# An antibody Fv against mitochondrial glutaredoxin-related protein 5

Target, mitochondrial glutaredoxin-related protein 5 from Protostomia (residues unprefixed): MSAVTRLFLSSTRPTGALKFIRATFATQPGSKEHIESLIKDKKLVVFMKGTPDAPQCGFSNAVVQILRFHGVNEFDSYNVLQDENVRQGIKDYSNWPTIPQVYINGEFIGGTDIMIEMHKNGELIEELEKIGIRSDLLDNPDKQA

Starting Fv (heavy chain H: and light chain L:, each numbered sequentially): VH: QVQLVQSGAEVKKPGSSVKVSCKASGGSIRDFLISWVRQAPGQGLEWMGWILSSRRMKNYAQKFQGRVIITADESSNTAYMELNSLKSEDTAVYYCAKELQEGPDDDGDPMFDGFDIWGQGTMVTVSS VL: DIVLTQTPLSLPVSLGDQASISCRSSQSVRNNNGNSNFHWYLQKPGQSPKLLIYKASNRLSGVPDRFSGSGSGTDFTLKISRVEAEDLGVYFCSQLFPLISITFGAGTKLELK

All structures, and all judgments of whether binding rose, fell or held, were computed rather than measured.

## CDR-L1 and the third loops

The first candidate, L:N31->D in CDR-L1, behaved in the predictions like the starting design, which remained the baseline. The asparagine had hydrogen-bonded to target Q65, whereas the aspartate only grazed R68. Elsewhere, H:D105 stopped packing against K49, and H:D106 approached the like-charged E84. The bond to Q65 appeared dispensable.

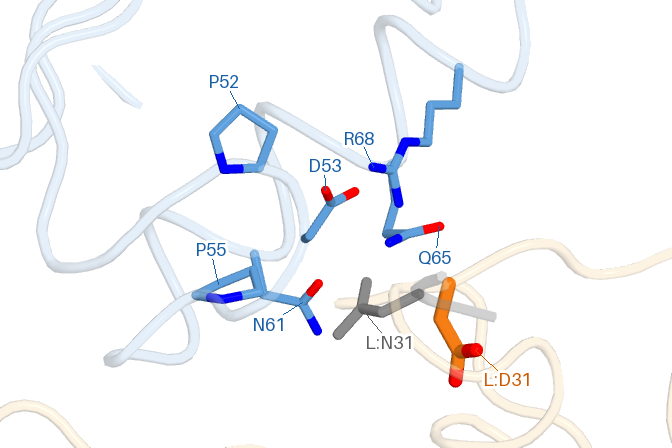
L:N31->D near target N61, Q65 and R68, with the old side chain gray, the new one orange and target residues blue. Throughout, dashed lines are the polar contacts of just the one model drawn; a bond that most other predictions lack is treated as absent in the text.

With L:F38->L, also in CDR-L1, the complex was expected to form about as readily, and the baseline stood. Neither side chain made steady contact with the target. L:Q27 lost its hydrogen bond to the K143 backbone at no evident cost.

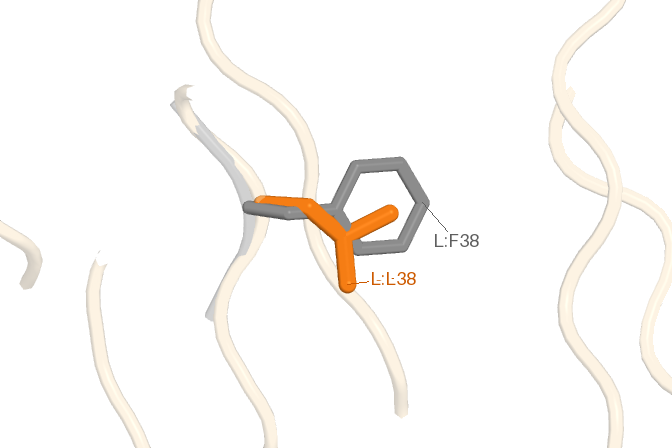
L:F38->L, with no target residue close enough to be drawn.

The candidate combining H:D109->Y in CDR-H3 with L:P98->V in CDR-L3 was predicted to bind worse and was dropped. The aspartate had formed a salt bridge with K49 and lain against C57 and F59; tyrosine touched F59 and T98 but had no charge to offer the lysine. Valine traded the proline's A62 contact for I66 while keeping Q65, and L:F97 left Q65 and I66. The lost salt bridge was a plausible cause, though neither mutation was tested alone.

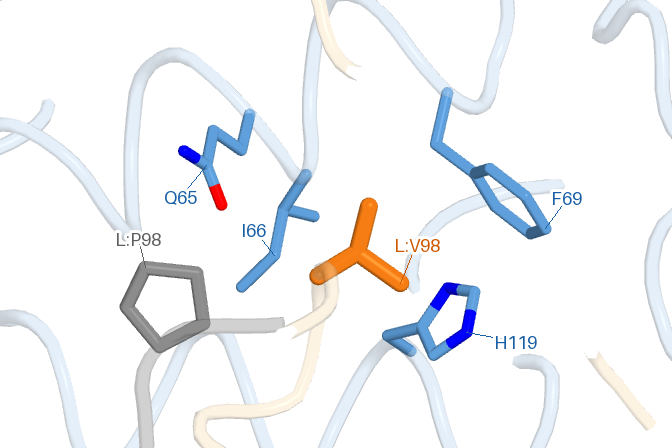
L:P98->V near target Q65, I66, F69 and H119, with the old binder laid onto the new pose.

Bearing L:N31->Y, the binder had essentially unchanged predicted strength, so the baseline stayed. Tyrosine gave up the hydrogen bond to Q65 and merely brushed that residue. With both an acid and a large aromatic tolerated, this position seemed permissive.

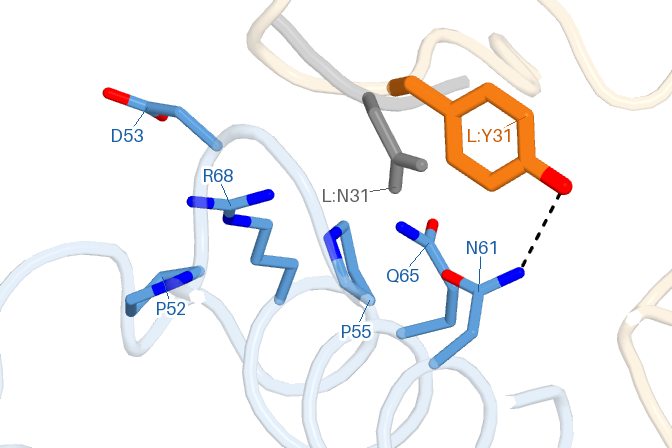
L:N31->Y near target D53, N61, Q65 and R68.

Variant L:N33->R in CDR-L1 was modelled as equivalent to the baseline and was not kept. Like asparagine, arginine only skimmed D53 and A54, forming no salt bridge with the nearby acid. The L:Q27 bond to K143 again disappeared.

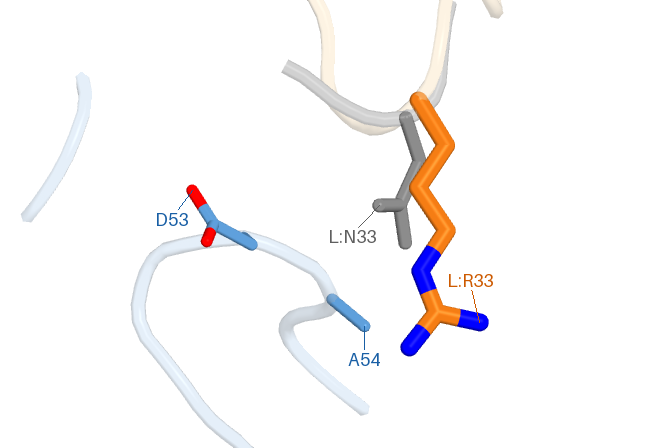
L:N33->R beside target D53 and A54.

## CDR-H3 and CDR-L3 along the G58–F69 helix

With H:P110->G in CDR-H3, the complex was predicted to form more readily, and this candidate became the baseline. Both residues made a backbone-to-backbone hydrogen bond with G58. The neighbouring H:M111 gained contact with N61, while L:Q27 lost its bond to K143. Proline restricts the backbone and glycine frees it, so the loop may have settled more comfortably against the helix.

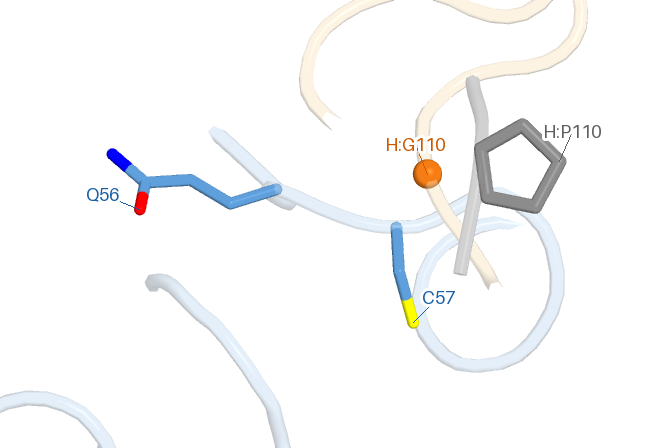
H:P110->G beside target Q56 and C57.

The variant carrying H:M111->D and H:F112->H was predicted to bind far worse and was discarded. Methionine had rested against Q56, C57 and N61, and phenylalanine against G58 and F59. After the mutations, the binder could not be placed reliably on the target. Making this nonpolar pair charged and polar probably removed an anchor, although the individual effects could not be separated.

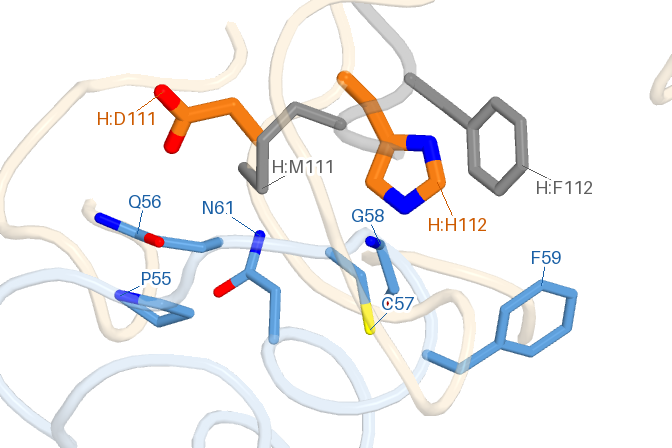
H:M111->D and H:F112->H near target Q56, C57, G58, F59 and N61, with the variant laid onto the earlier design's pose.

Bearing L:I100->D in CDR-L3, the binder was expected to bind far less strongly, and the baseline held. Isoleucine had nestled against I66, I116 and A145; with aspartate, no trustworthy pose emerged. A carboxylate is costly to strip of water, and these nonpolar neighbours would offer little in return.

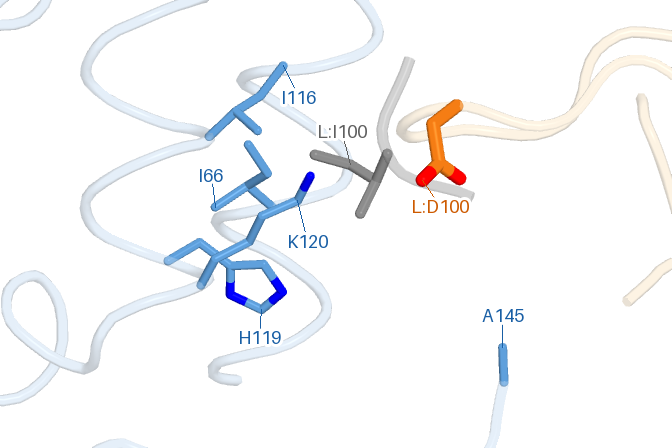
L:I100->D among target I66, I116, H119, K120 and A145.

Variant H:G110->L behaved as a weaker binder in the model, so glycine stayed. The backbone bond to G58 survived, L:L99 gained contact with I116, and H:R55 moved away from the like-charged K49. However, hydrogen bonds from H:R55 to the I99 backbone and from the H:Y60 backbone to K120 were lost. Since glycine outperformed both proline and leucine, the position seemed to favor minimal bulk or a freer backbone.

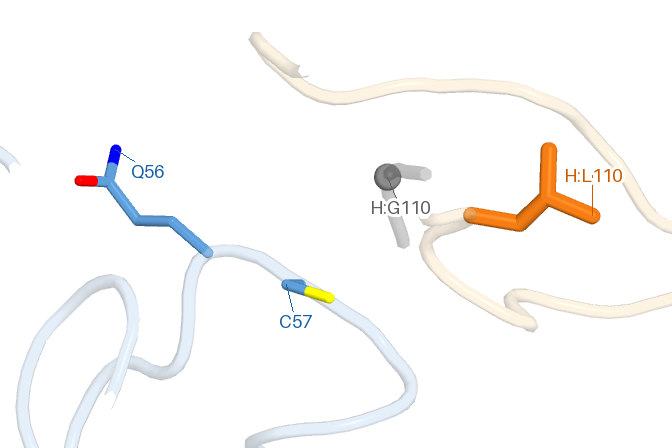
H:G110->L beside target Q56 and C57.

## The light-chain face

With L:N32->A in CDR-L1, the complex was expected to form more readily, and the mutation joined the baseline. Asparagine had leaned on D53, whereas alanine touched R68; L:P98 also left A62. A small nonpolar side chain may have fitted more easily here, but the contacts did not clearly explain the gain.

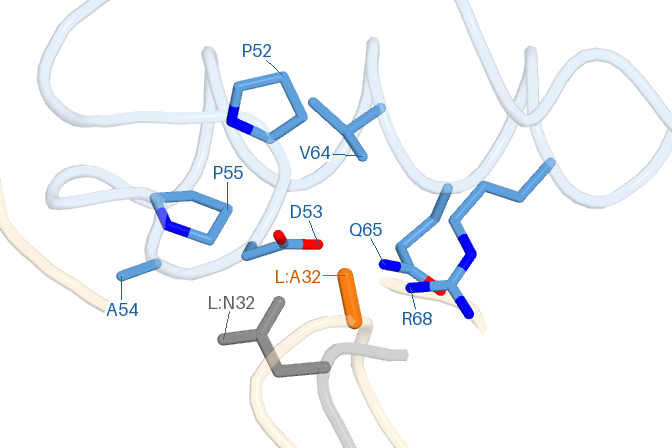
L:N32->A near target D53, P55, Q65 and R68.

The candidate pairing L:F97->D with L:S101->R in CDR-L3 was predicted to bind worse and was set aside. Phenylalanine had covered Q65, I66, F69 and A145, while aspartate held no steady contact. Arginine hydrogen-bonded to the backbone of A145, which serine had hardly reached. The pose shifted: L:P98 met F69, L:L99 left F59 for I66 and H119, and the H:Y60–K120 and H:M111–N61 contacts vanished. Losing the aromatic ring may have been responsible, but arginine could also have moved the binder.

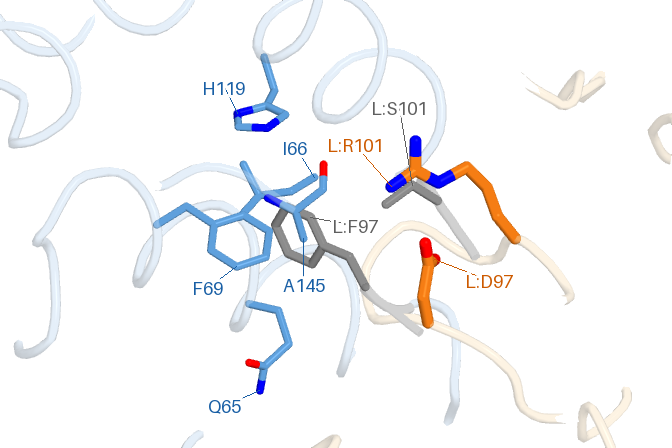
L:F97->D and L:S101->R near target Q65, I66, F69, H119 and A145.

The L:I100->T variant had far lower predicted affinity, so isoleucine was retained. Threonine touched I66 and I116 just as isoleucine had, so the contacts alone did not explain the drop. Threonine is also branched, but smaller and hydroxylated. Together with the aspartate result, this suggested a need for substantial nonpolar bulk.

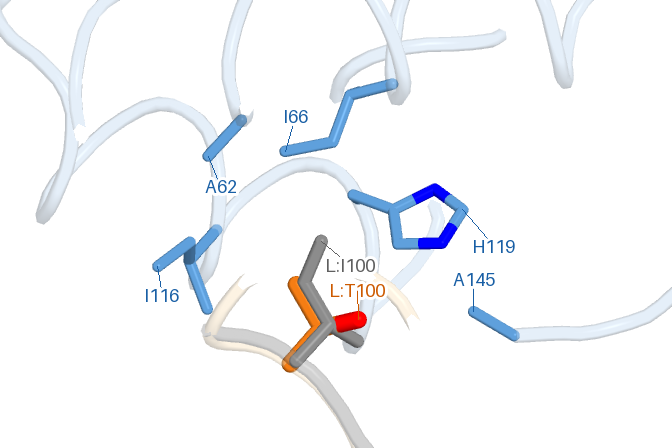
L:I100->T among target A62, I66, I116, H119 and A145.

## CDR-H3 and CDR-L1 around the K49–C57 loop

Variant H:D106->N with H:D107->P behaved as a compromised binder in the predictions and was not carried forward. H:D106 had formed a salt bridge with R87, and H:D107 with K49, R87 and K91. Neither replacement kept steady contact. H:Y60 also lost its bond to K120, while L:P98 regained A62. This basic patch probably wanted acidic partners, though proline may also have reshaped the loop.

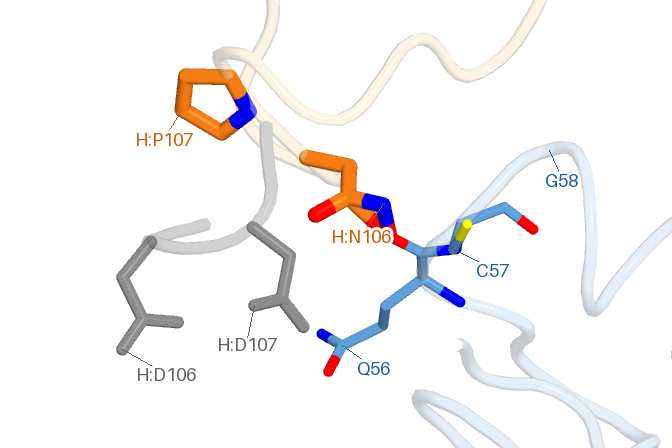
H:D106->N and H:D107->P with target Q56, C57 and G58, the old binder laid onto the new pose.

With H:G103->D in CDR-H3 and L:N31->D together, the complex was predicted to form more readily, and both entered the baseline. H:103 made no steady target contact before or after. L:N31 by now hydrogen-bonded to N61, and aspartate preserved that bond. L:N33 gained contact with A54 and a hydrogen bond to the P55 backbone, and L:Q27 settled against K143. Meanwhile H:M111 left Q56, L:F97 left I66 and L:P98 left Q65. L:N31->D alone had been neutral, but on an earlier baseline, so neither mutation could be credited individually.

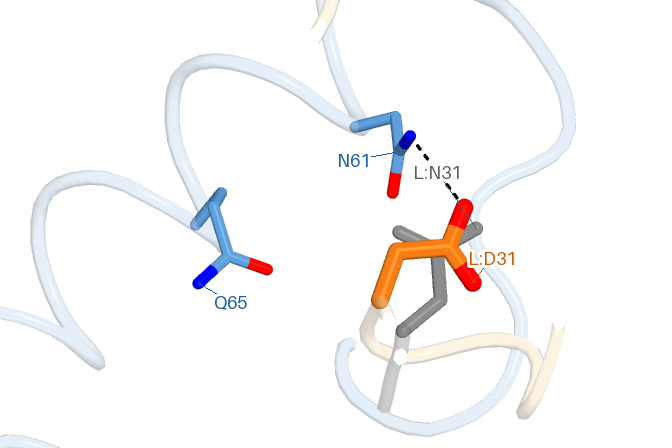
L:N31->D beside target N61 and Q65.

The variant with H:F112->L and L:N33->I was computed to bind worse, leaving the baseline unchanged. Leucine kept the contact with G58 but lost F59. Isoleucine lay against D53, A54 and P55 without the asparagine's hydrogen bond. H:M111 regained Q56, but L:I100 left Q65 and F69, and L:Q27 left K143. The missing aromatic contact, the missing bond or both could have mattered.

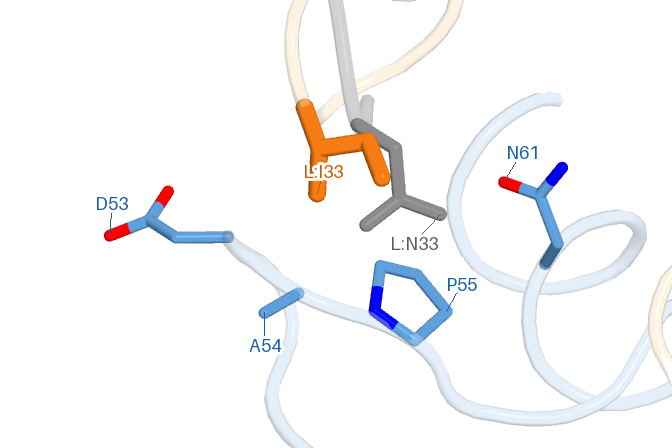
L:N33->I near target D53, A54, P55 and N61.

## The interface as a whole

The best design carried H:G103->D, H:P110->G, L:N31->D and L:N32->A. It was predicted to bind far better than the start, with a confidently modelled interface.

Final sequences: VH: QVQLVQSGAEVKKPGSSVKVSCKASGGSIRDFLISWVRQAPGQGLEWMGWILSSRRMKNYAQKFQGRVIITADESSNTAYMELNSLKSEDTAVYYCAKELQEDPDDDGDGMFDGFDIWGQGTMVTVSS VL: DIVLTQTPLSLPVSLGDQASISCRSSQSVRDANGNSNFHWYLQKPGQSPKLLIYKASNRLSGVPDRFSGSGSGTDFTLKISRVEAEDLGVYFCSQLFPLISITFGAGTKLELK

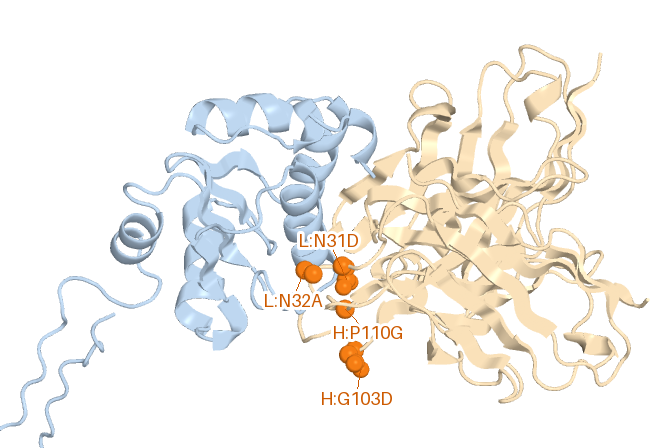
The final complex, with the target pale blue, the binder pale orange and side chains that differ from the start as orange spheres.

The predictions favored nonpolar cover for the G58–F69 helix. The clearest requirement was isoleucine at L:100, which finally lay against A62, Q65, I66 and F69. Evidence from paired mutations also supported aromatic rings at L:F97 and H:F112, and methionine at H:M111. H:L52, H:R55, H:M57 and L:L99 surrounded target F59 but were never varied.

Opposite target K49, R87 and K91, the predictions favored keeping the aspartates H:D106, H:D107 and H:D109, again on paired evidence; H:D105 also bridged to K49. Small residues did best at H:110, where glycine's backbone bonded to G58, and at L:32, where alanine ended against P55. L:31, L:33 and L:38 tolerated the single mutations tried, although L:N33 later acquired a hydrogen bond that may be worth preserving.

The changes to avoid, by these predictions, were polar or charged replacements in the nonpolar contacts, loss of the acids facing the basic patch, and added bulk at H:110.